# Binding Beside an Exposed Strand: A Helix-and-Strand Minibinder on a Potassium Channel Domain

The target is a voltage-gated potassium channel from Bacillaceae, of which this chain may be a single domain: MNYTNQDHIIIIGWNKKSESAINELLKSNQKVEVVLIDTLERSPVDVSNERVHYIQGSPTEKETLYKANINKAKSVIVFSDDTIPDSSLRDAKTLNVAIVV

The starting binder is a minibinder of 66 residues: DDDDDRFSRFIKELLEILKEILDSGDKKHPITIIIVFDKSNKSNEEVRKIAEKVAKDPNIFVIVVL

Folding the sequences together gives this model.
Amino acid sequence: MNYTNQDHIIIIGWNKKSESAINELLKSNQKVEVVLIDTLERSPVDVSNERVHYIQGSPTEKETLYKANINKAKSVIVFSDDTIPDSSLRDAKTLNVAIVV
Amino acid sequence: DDDDDRFSRFIKELLEILKEILDSGDKKHPITIIIVFDKSNKSNEEVRKIAEKVAKDPNIFVIVVL
């Protein structure tokens, strides 16, 4: 599935931080569209929402980024999260950071 | 640590791909790139090294989550 609109926000990585960021973006801007990139086989976001789109693929492959129409995007936000958060002591503290769009 | 190495390598690889795409494009549309770290699993030095690599491009910003 290719995303063909422009001035959208590309989110790389699905985790609790990016989930919160997507929700806040949609609330703060009623016109913004969000394209999530992750390797999950099924979309973790509700694709019935016309403003949220999912591209499955590796963000380090050019084809994935082109499917998200990165050349026309307004911003790319990369959320760093390990795929294996197996230590509760290591997952303890995170501080939300304002997302500049 | 191994987590720091994987994160640093992922960001480096991603930034190389993004730079290649943006350099090969014919648009003059500036794209803001924001990289959000979870510092709880990253060393201060590793975060600083990544920030230095991206600071060369005025369209790339780094946000550190503490």

The structures here are computed, and so are the effects on binding; none has been measured, and any could be mistaken.

The target offers two neighboring surfaces. One is the strand from Ser75 to Phe79, whose backbone can pair with a strand from a partner. The other is a largely nonpolar patch built from Ile12, Pro59, Leu65, Tyr66 and Ile70, edged by Thr60 and the positively charged Lys62.

The starting binder addresses both. Its first strand, through Thr32, Ile34 and Val36, hydrogen-bonds backbone to backbone with the target's strand. Its first helix lays Phe7, Phe10, Leu14, Ile17 and Ile21 over the patch, while Glu20 forms a salt bridge with target Lys62. In the loop after the strand, binder Asp38 pairs with target Lys17.

Each mutant below is compared with the parent sequence, the running design at that point.

## 1. Val36→Thr

This mutant makes one swap, in the binder's first strand. Computed binding goes down. In the parent sequence, Val36 pairs through its backbone with target Val78 and Ser80 and rests its side chain against Phe79. The model finds no placement it trusts for the mutant, so the new contacts are unknown. A likely reason is polarity: threonine is close to valine in size, but its hydroxyl suits a nonpolar neighbor like Phe79 less well. Val36 stays.

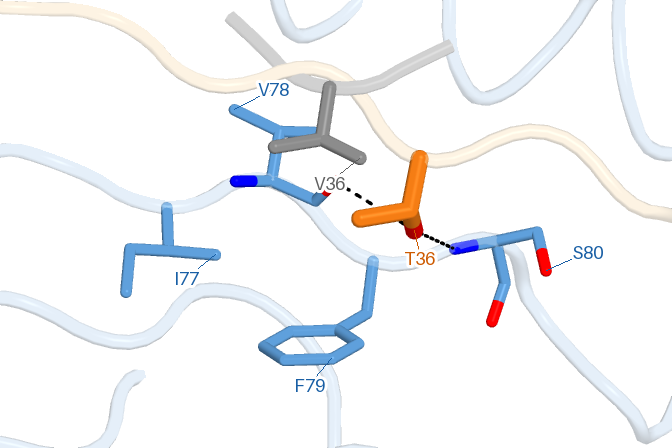
Val36→Thr in close-up, with the old side chain in gray, the new one in orange and target residues Ile77, Val78, Phe79 and Ser80 in blue. The close-ups each come from a single predicted structure, whose polar contacts are dashed; the text goes by what most predictions agree on, which may be fewer bonds.

## 2. Ile31→Asp

The swap falls at the start of the same binder strand. The mutant is much less likely to bind, by the model. Ile31 sits against target Asn71 in the parent sequence, and with aspartate no reliable pose emerges. Aspartate brings a negative charge and gives up a greasy side chain, which probably costs more than any attraction to nearby Lys74 returns. The parent sequence keeps Ile31.

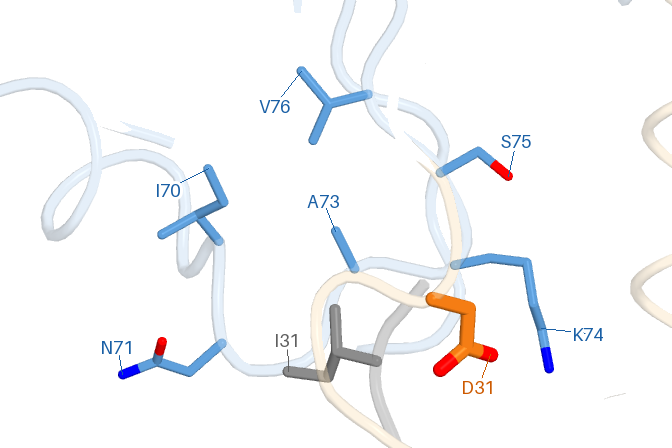
Ile31→Asp in close-up, with target residues Ile70, Asn71, Ala73, Lys74, Ser75 and Val76.

## 3. Thr32→Phe with Ile33→Met

Two adjacent strand residues change together. Computed binding goes down. Thr32 pairs by backbone with target Lys74 and Val76, whereas Ile33 makes only a slight contact with Val76. The model cannot place this mutant with confidence. Phenylalanine is far bulkier than threonine and may crowd the strand, but the two swaps are not separated, so neither can be blamed. Both are dropped.

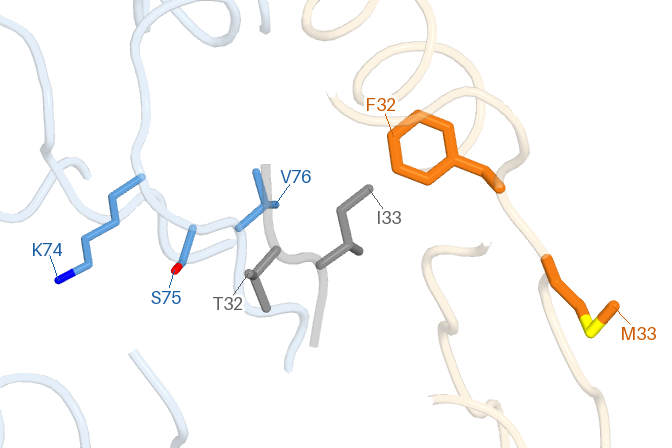
Thr32→Phe and Ile33→Met, laid onto the earlier design's pose, with target residues Lys74, Ser75 and Val76.

## 4. Glu20→Pro with Val36→Thr

Here the strand swap from the first mutant returns, joined by a proline in the middle of the binder's helix. Computed binding falls sharply. Glu20 gives the parent sequence its salt bridge with target Lys62, and Val36 its pairing and packing on the strand. No dependable pose survives. Val36→Thr alone does less damage, which suggests that Glu20→Pro adds harm of its own: it removes the charge facing Lys62, and proline generally disrupts a helix. The parent sequence is unchanged.

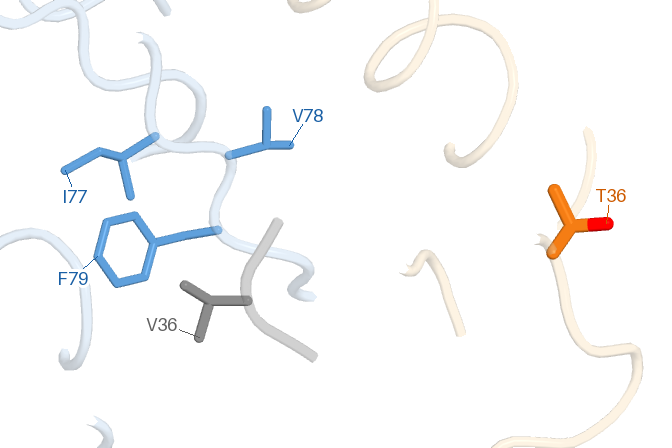
Val36→Thr from the double mutant, laid onto the earlier design's pose, with target residues Ile77, Val78 and Phe79.

## 5. Thr32→Pro with Ser40→Asp

One swap is in the paired strand, the other in the loop beyond it. The model sees essentially no difference in binding. Pro32 keeps the backbone bond to target Val76, loses the one to Lys74 and rests on Ser75. Residue 40 has no steady target contact before or after. The binder also shifts: Leu18 gains Leu65 and Ile31 gains Ser75, while Ile21 loses Ile70. These gains may offset the lost hydrogen bond. With no improvement, neither swap is kept.

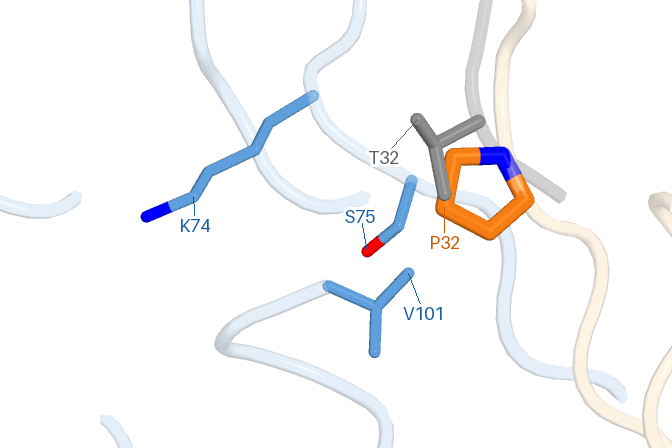
Thr32→Pro in close-up, with target residues Lys74, Ser75 and Val101.

## 6. Phe7→Leu

This swap is near the start of the binder's helix. The mutant is less likely to bind, by the model. Phe7 covers target Ser80 in the parent sequence; with leucine, the predicted pose is no longer trustworthy. Leucine is still nonpolar, so the loss probably reflects the smaller, non-aromatic side chain. Phe7 remains.

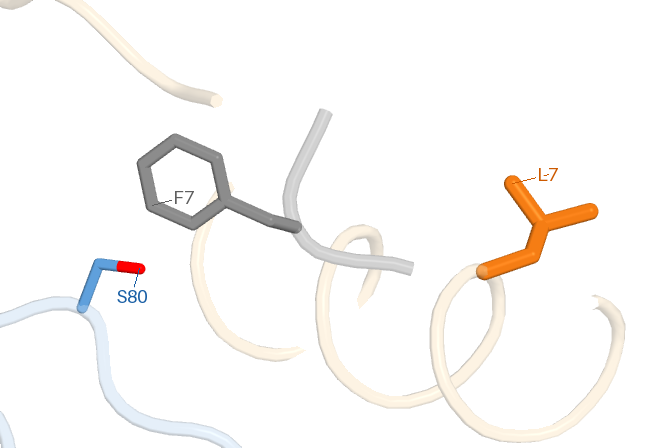
Phe7→Leu, laid onto the earlier design's pose, with target residue Ser80.

## 7. Leu14→Ile with Ile17→Leu

Two helix residues trade one branched nonpolar side chain for another. Computed binding drops. Leu14 nestles among target Ile12, Pro59 and Val78, and Ile17 lies against Thr60. The mutant has no pose firm enough to read. Since size and polarity hardly change, the shape of the side chains is the likeliest issue, though which swap matters more cannot be told. The parent sequence keeps both originals.

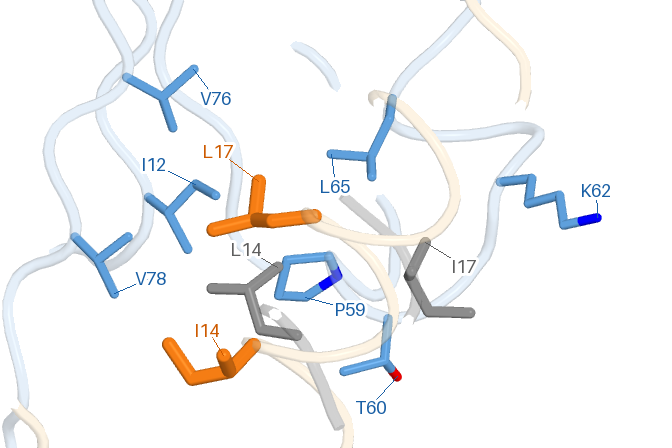
Leu14→Ile and Ile17→Leu, laid onto the earlier design's pose, with target residues Ile12, Pro59, Thr60, Lys62, Leu65, Val76 and Val78.

## 8. Lys42→Arg

A loop lysine becomes arginine, with its positive charge intact. Predicted binding holds level. Lys42 has no steady partner on the target, and Arg42 only grazes Ser80. Elsewhere, Leu18 gains Leu65 and Ile31 gains Ser75, while Ile21 gives up Ile70. A conservative swap at the margin of the interface would be expected to matter little. Lys42 is retained.

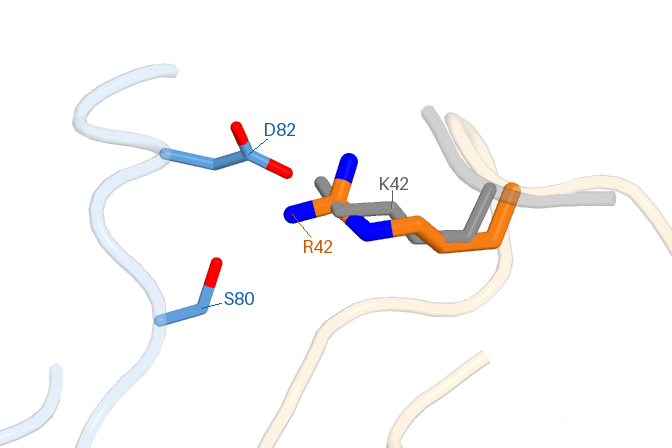
Lys42→Arg, with the old binder laid onto the new pose, and target residues Ser80 and Asp82.

## 9. Asp38→Pro

This swap is in the loop just after the binder's first strand. Computed binding goes up by a large margin. Asp38 holds a salt bridge with target Lys17; Pro38 gives that up and sits against Ser80 instead. Binder Leu18 also gains Leu65, Ile31 gains Ala73 and Glu52 gains Val101. Proline's rigidity may help hold the loop in a favorable shape, worth more here than the lost charge pair. Pro38 joins the parent sequence.

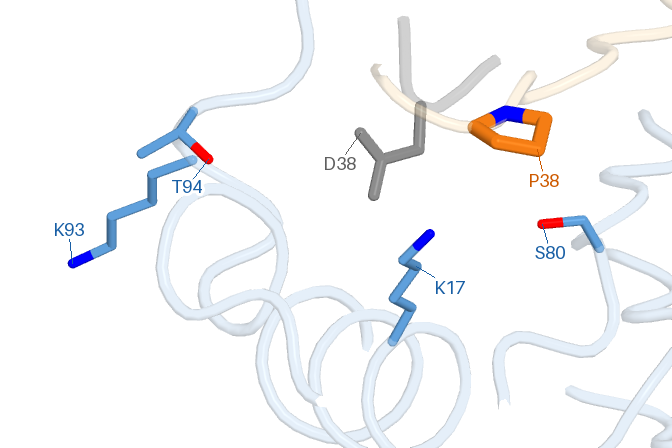
Asp38→Pro in close-up, with target residues Lys17, Ser80, Lys93 and Thr94.

## 10. Leu18→Met

The swap is on the helix, facing the nonpolar patch. The mutant is more likely to bind, by the model. Leu18 touches target Leu65 and Ile70; Met18 keeps Ile70 and exchanges Leu65 for Val76. Leu14 now reaches Pro59, and Ile17 reaches Lys62. Against this, Val62 and Val64 of the binder lose backbone bonds to target Val101 and Ile99. Methionine's longer, flexible nonpolar chain may fit this surface better. The parent sequence now carries Met18 as well as Pro38.

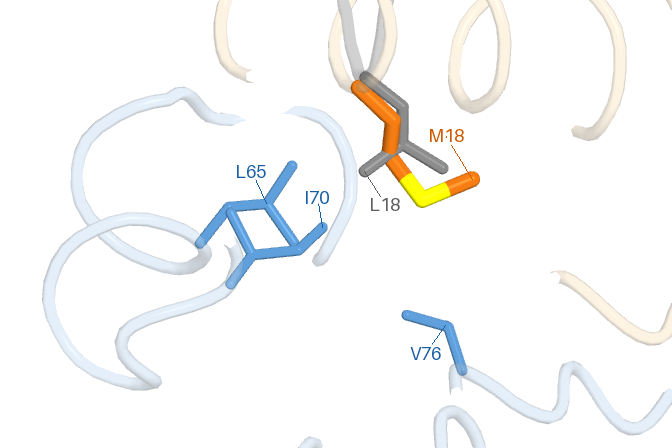
Leu18→Met in close-up, with target residues Leu65, Ile70 and Val76.

## 11. Ile21→Asp

A buried-facing helix residue becomes charged. Computed binding collapses. Ile21 touches four target residues, Lys62, Leu65, Tyr66 and Ile70, and the mutant yields no pose worth trusting. Aspartate could attract Lys62, but a charge set among Leu65, Tyr66 and Ile70 is probably costly. Ile21 stays in place.

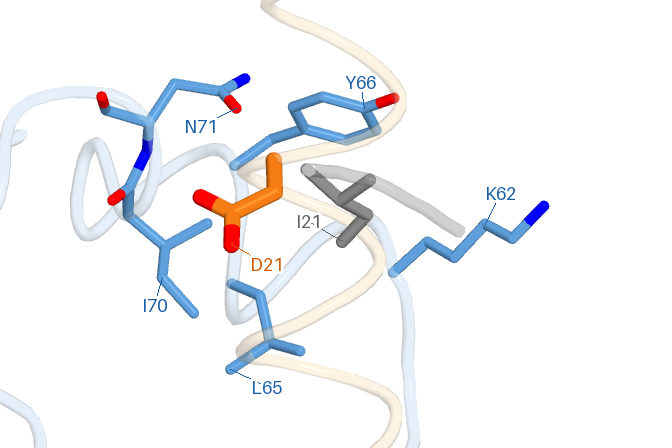
Ile21→Asp, laid onto the earlier design's pose, with target residues Lys62, Leu65, Tyr66, Ile70 and Asn71.

## 12. Lys27→Arg

This loop swap again preserves positive charge. It leaves predicted binding about where it was. Residue 27 has no steady target contact in either form. His29 nearby loses its packing on target Lys72 and its side chain's hydrogen bond to the backbone of Ala73, apparently at little cost. Lys27 is kept.

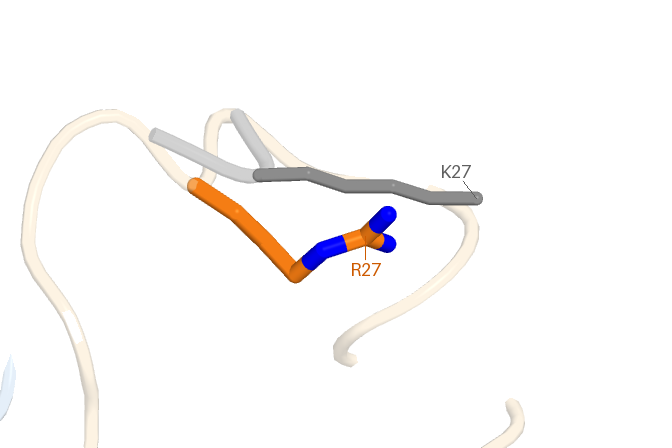
Lys27→Arg in close-up, with no target residue near enough to be drawn.

## 13. Phe10→Tyr with Gly25→Ala

One swap is on the helix, the other in the loop that follows it. Computed binding goes up. Tyr10 rests on target Pro59 and Thr60 just as Phe10 does, while Ala25 turns glycine's faint touch on Asn71 into real packing. Tyrosine keeps the aromatic ring and adds a hydroxyl, which may suit a partly polar spot; alanine's methyl group adds a little surface. The pair is never split, so the credit stays shared. Both enter the parent sequence.

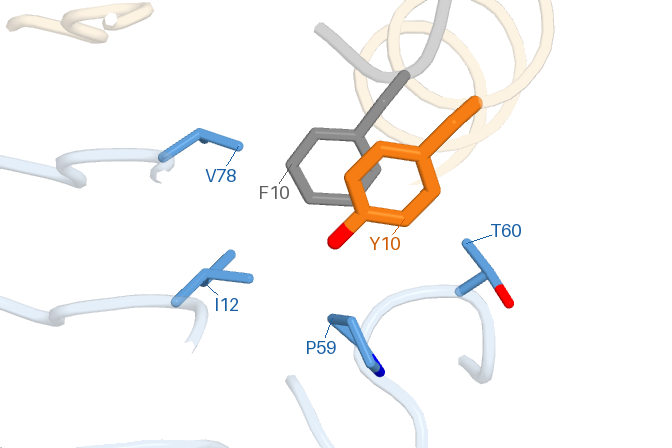
Phe10→Tyr in close-up, with target residues Ile12, Pro59, Thr60 and Val78.

## 14. Thr32→Pro with Phe37→Val

The strand proline is tried again, now in the improved parent sequence and beside a smaller residue at 37. The mutant is less likely to bind, by the model. Pro32 again keeps Val76, loses the backbone bond to Lys74 and touches Ser75. Val37 loses a faint contact with Lys17. Ile31 trades Ala73 for Ser75, Ile33 gains Val76, and the side chain of Lys27 bonds to the backbone of Asn71. The lost strand bond may outweigh these gains. Neither swap is kept.

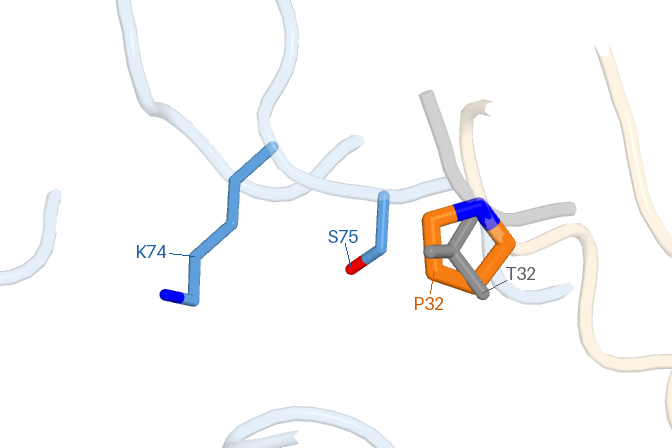
Thr32→Pro from the double mutant, with target residues Lys74 and Ser75.

## 15. Thr32→Pro

Now the proline stands alone. Computed binding falls steeply. The local changes are familiar: the backbone bond to target Lys74 goes, the one to Val76 stays, and Ser75 is touched. Ile33 gains Val76 as Ile31 loses Ala73. Proline has no backbone N–H to offer a strand partner, a plausible source of the loss. Why the effect is milder in the earlier combinations is not clear from the contacts. Thr32 stays.

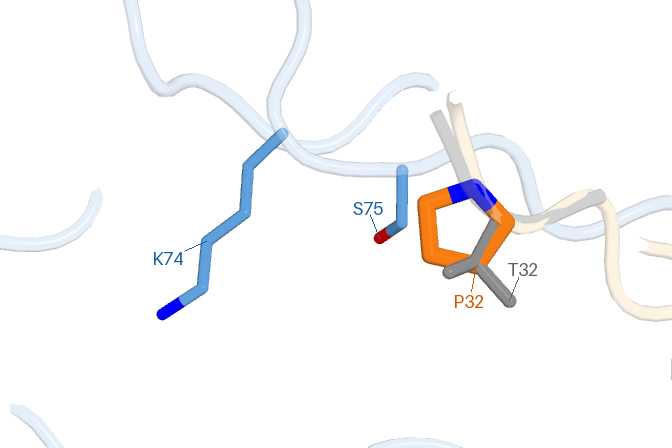
Thr32→Pro as a single swap, with target residues Lys74 and Ser75.

## 16. Lys19→Asp

A helix lysine gives way to aspartate, reversing the charge. Computed binding goes down. Neither residue has a steady contact with the target, and no other contact changes, so the interface offers no explanation. The parent sequence keeps Lys19.

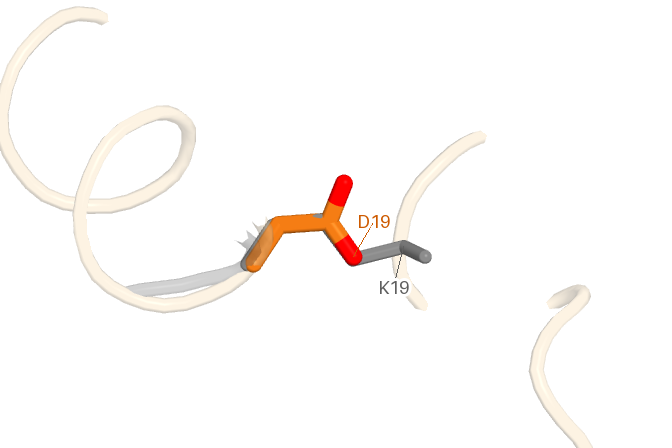
Lys19→Asp in close-up, with no target residue near enough to be drawn.

## 17. Ile21→Val

Position 21 changes again, this time to a slightly smaller nonpolar residue. Predicted binding is practically unchanged. Val21 keeps all four target neighbors: Lys62, Leu65, Tyr66 and Ile70. Leu22 gains Ile70, and Ser24 gains a hydrogen bond to Tyr66. Unlike aspartate, valine preserves the nonpolar character of the spot, which probably explains the tolerance. Ile21 is retained.

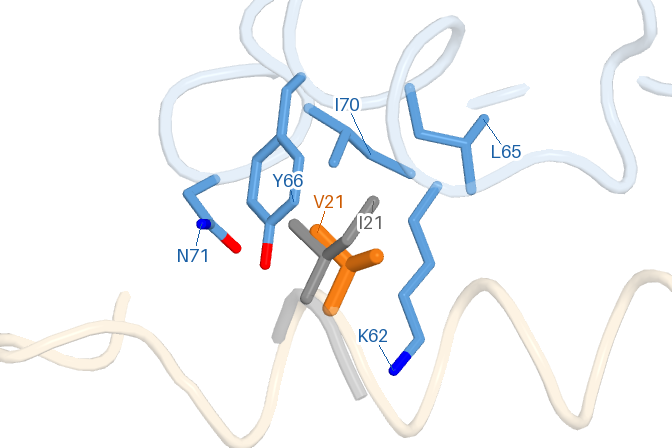
Ile21→Val in close-up, with target residues Lys62, Leu65, Tyr66, Ile70 and Asn71.

## The final design

The best design overall is the parent sequence as it now stands, with Tyr10, Met18, Ala25 and Pro38. Its computed binding is far better than that of the starting binder: DDDDDRFSRYIKELLEIMKEILDSADKKHPITIIIVFPKSNKSNEEVRKIAEKVAKDPNIFVIVVL

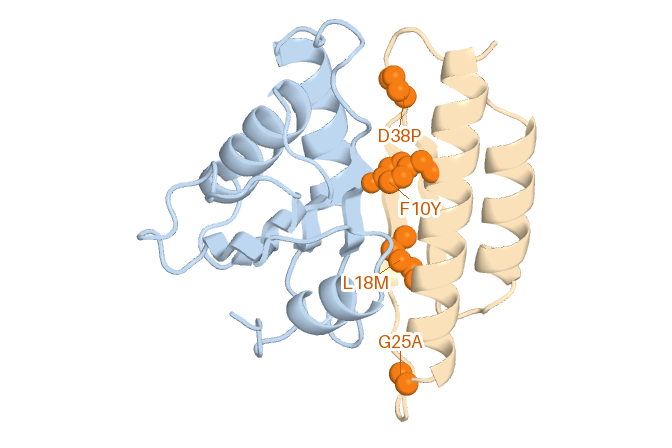
The whole final complex, with the target in pale blue, the binder in pale orange and the side chains that differ from the start as orange spheres.

## What this target wants from a binder

The predictions favor a binder that pairs with the target's exposed strand and covers the neighboring patch with a nonpolar helix face.

On the strand, Thr32, Ile34 and Val36 carry the backbone pairing. Proline at 32 is best avoided: it is costly alone, though its effect varies with the company it keeps. Position 36 favors valine over threonine, beside target Phe79. Position 31 wants a nonpolar side chain and tolerates aspartate very poorly.

On the helix, position 21 needs a nonpolar residue against Leu65, Tyr66 and Ile70; isoleucine and valine serve about equally, and aspartate does not. Methionine is favored over leucine at 18, and phenylalanine over leucine at 7. Leu14 and Ile17 look sensitive to shape, though they are tested only together. Glu20 suits Lys62, and proline there appears harmful, though it is tried only alongside another swap. Tyrosine at 10 and alanine at 25 help as a pair, with their separate shares unknown.

In the loop after the strand, proline at 38 is strongly preferred to an aspartate that pairs with Lys17, so a visible salt bridge is not always worth keeping. Lysine and arginine are interchangeable at 27 and 42. Position 19 is a caution: a residue can lack target contacts and still matter to the prediction.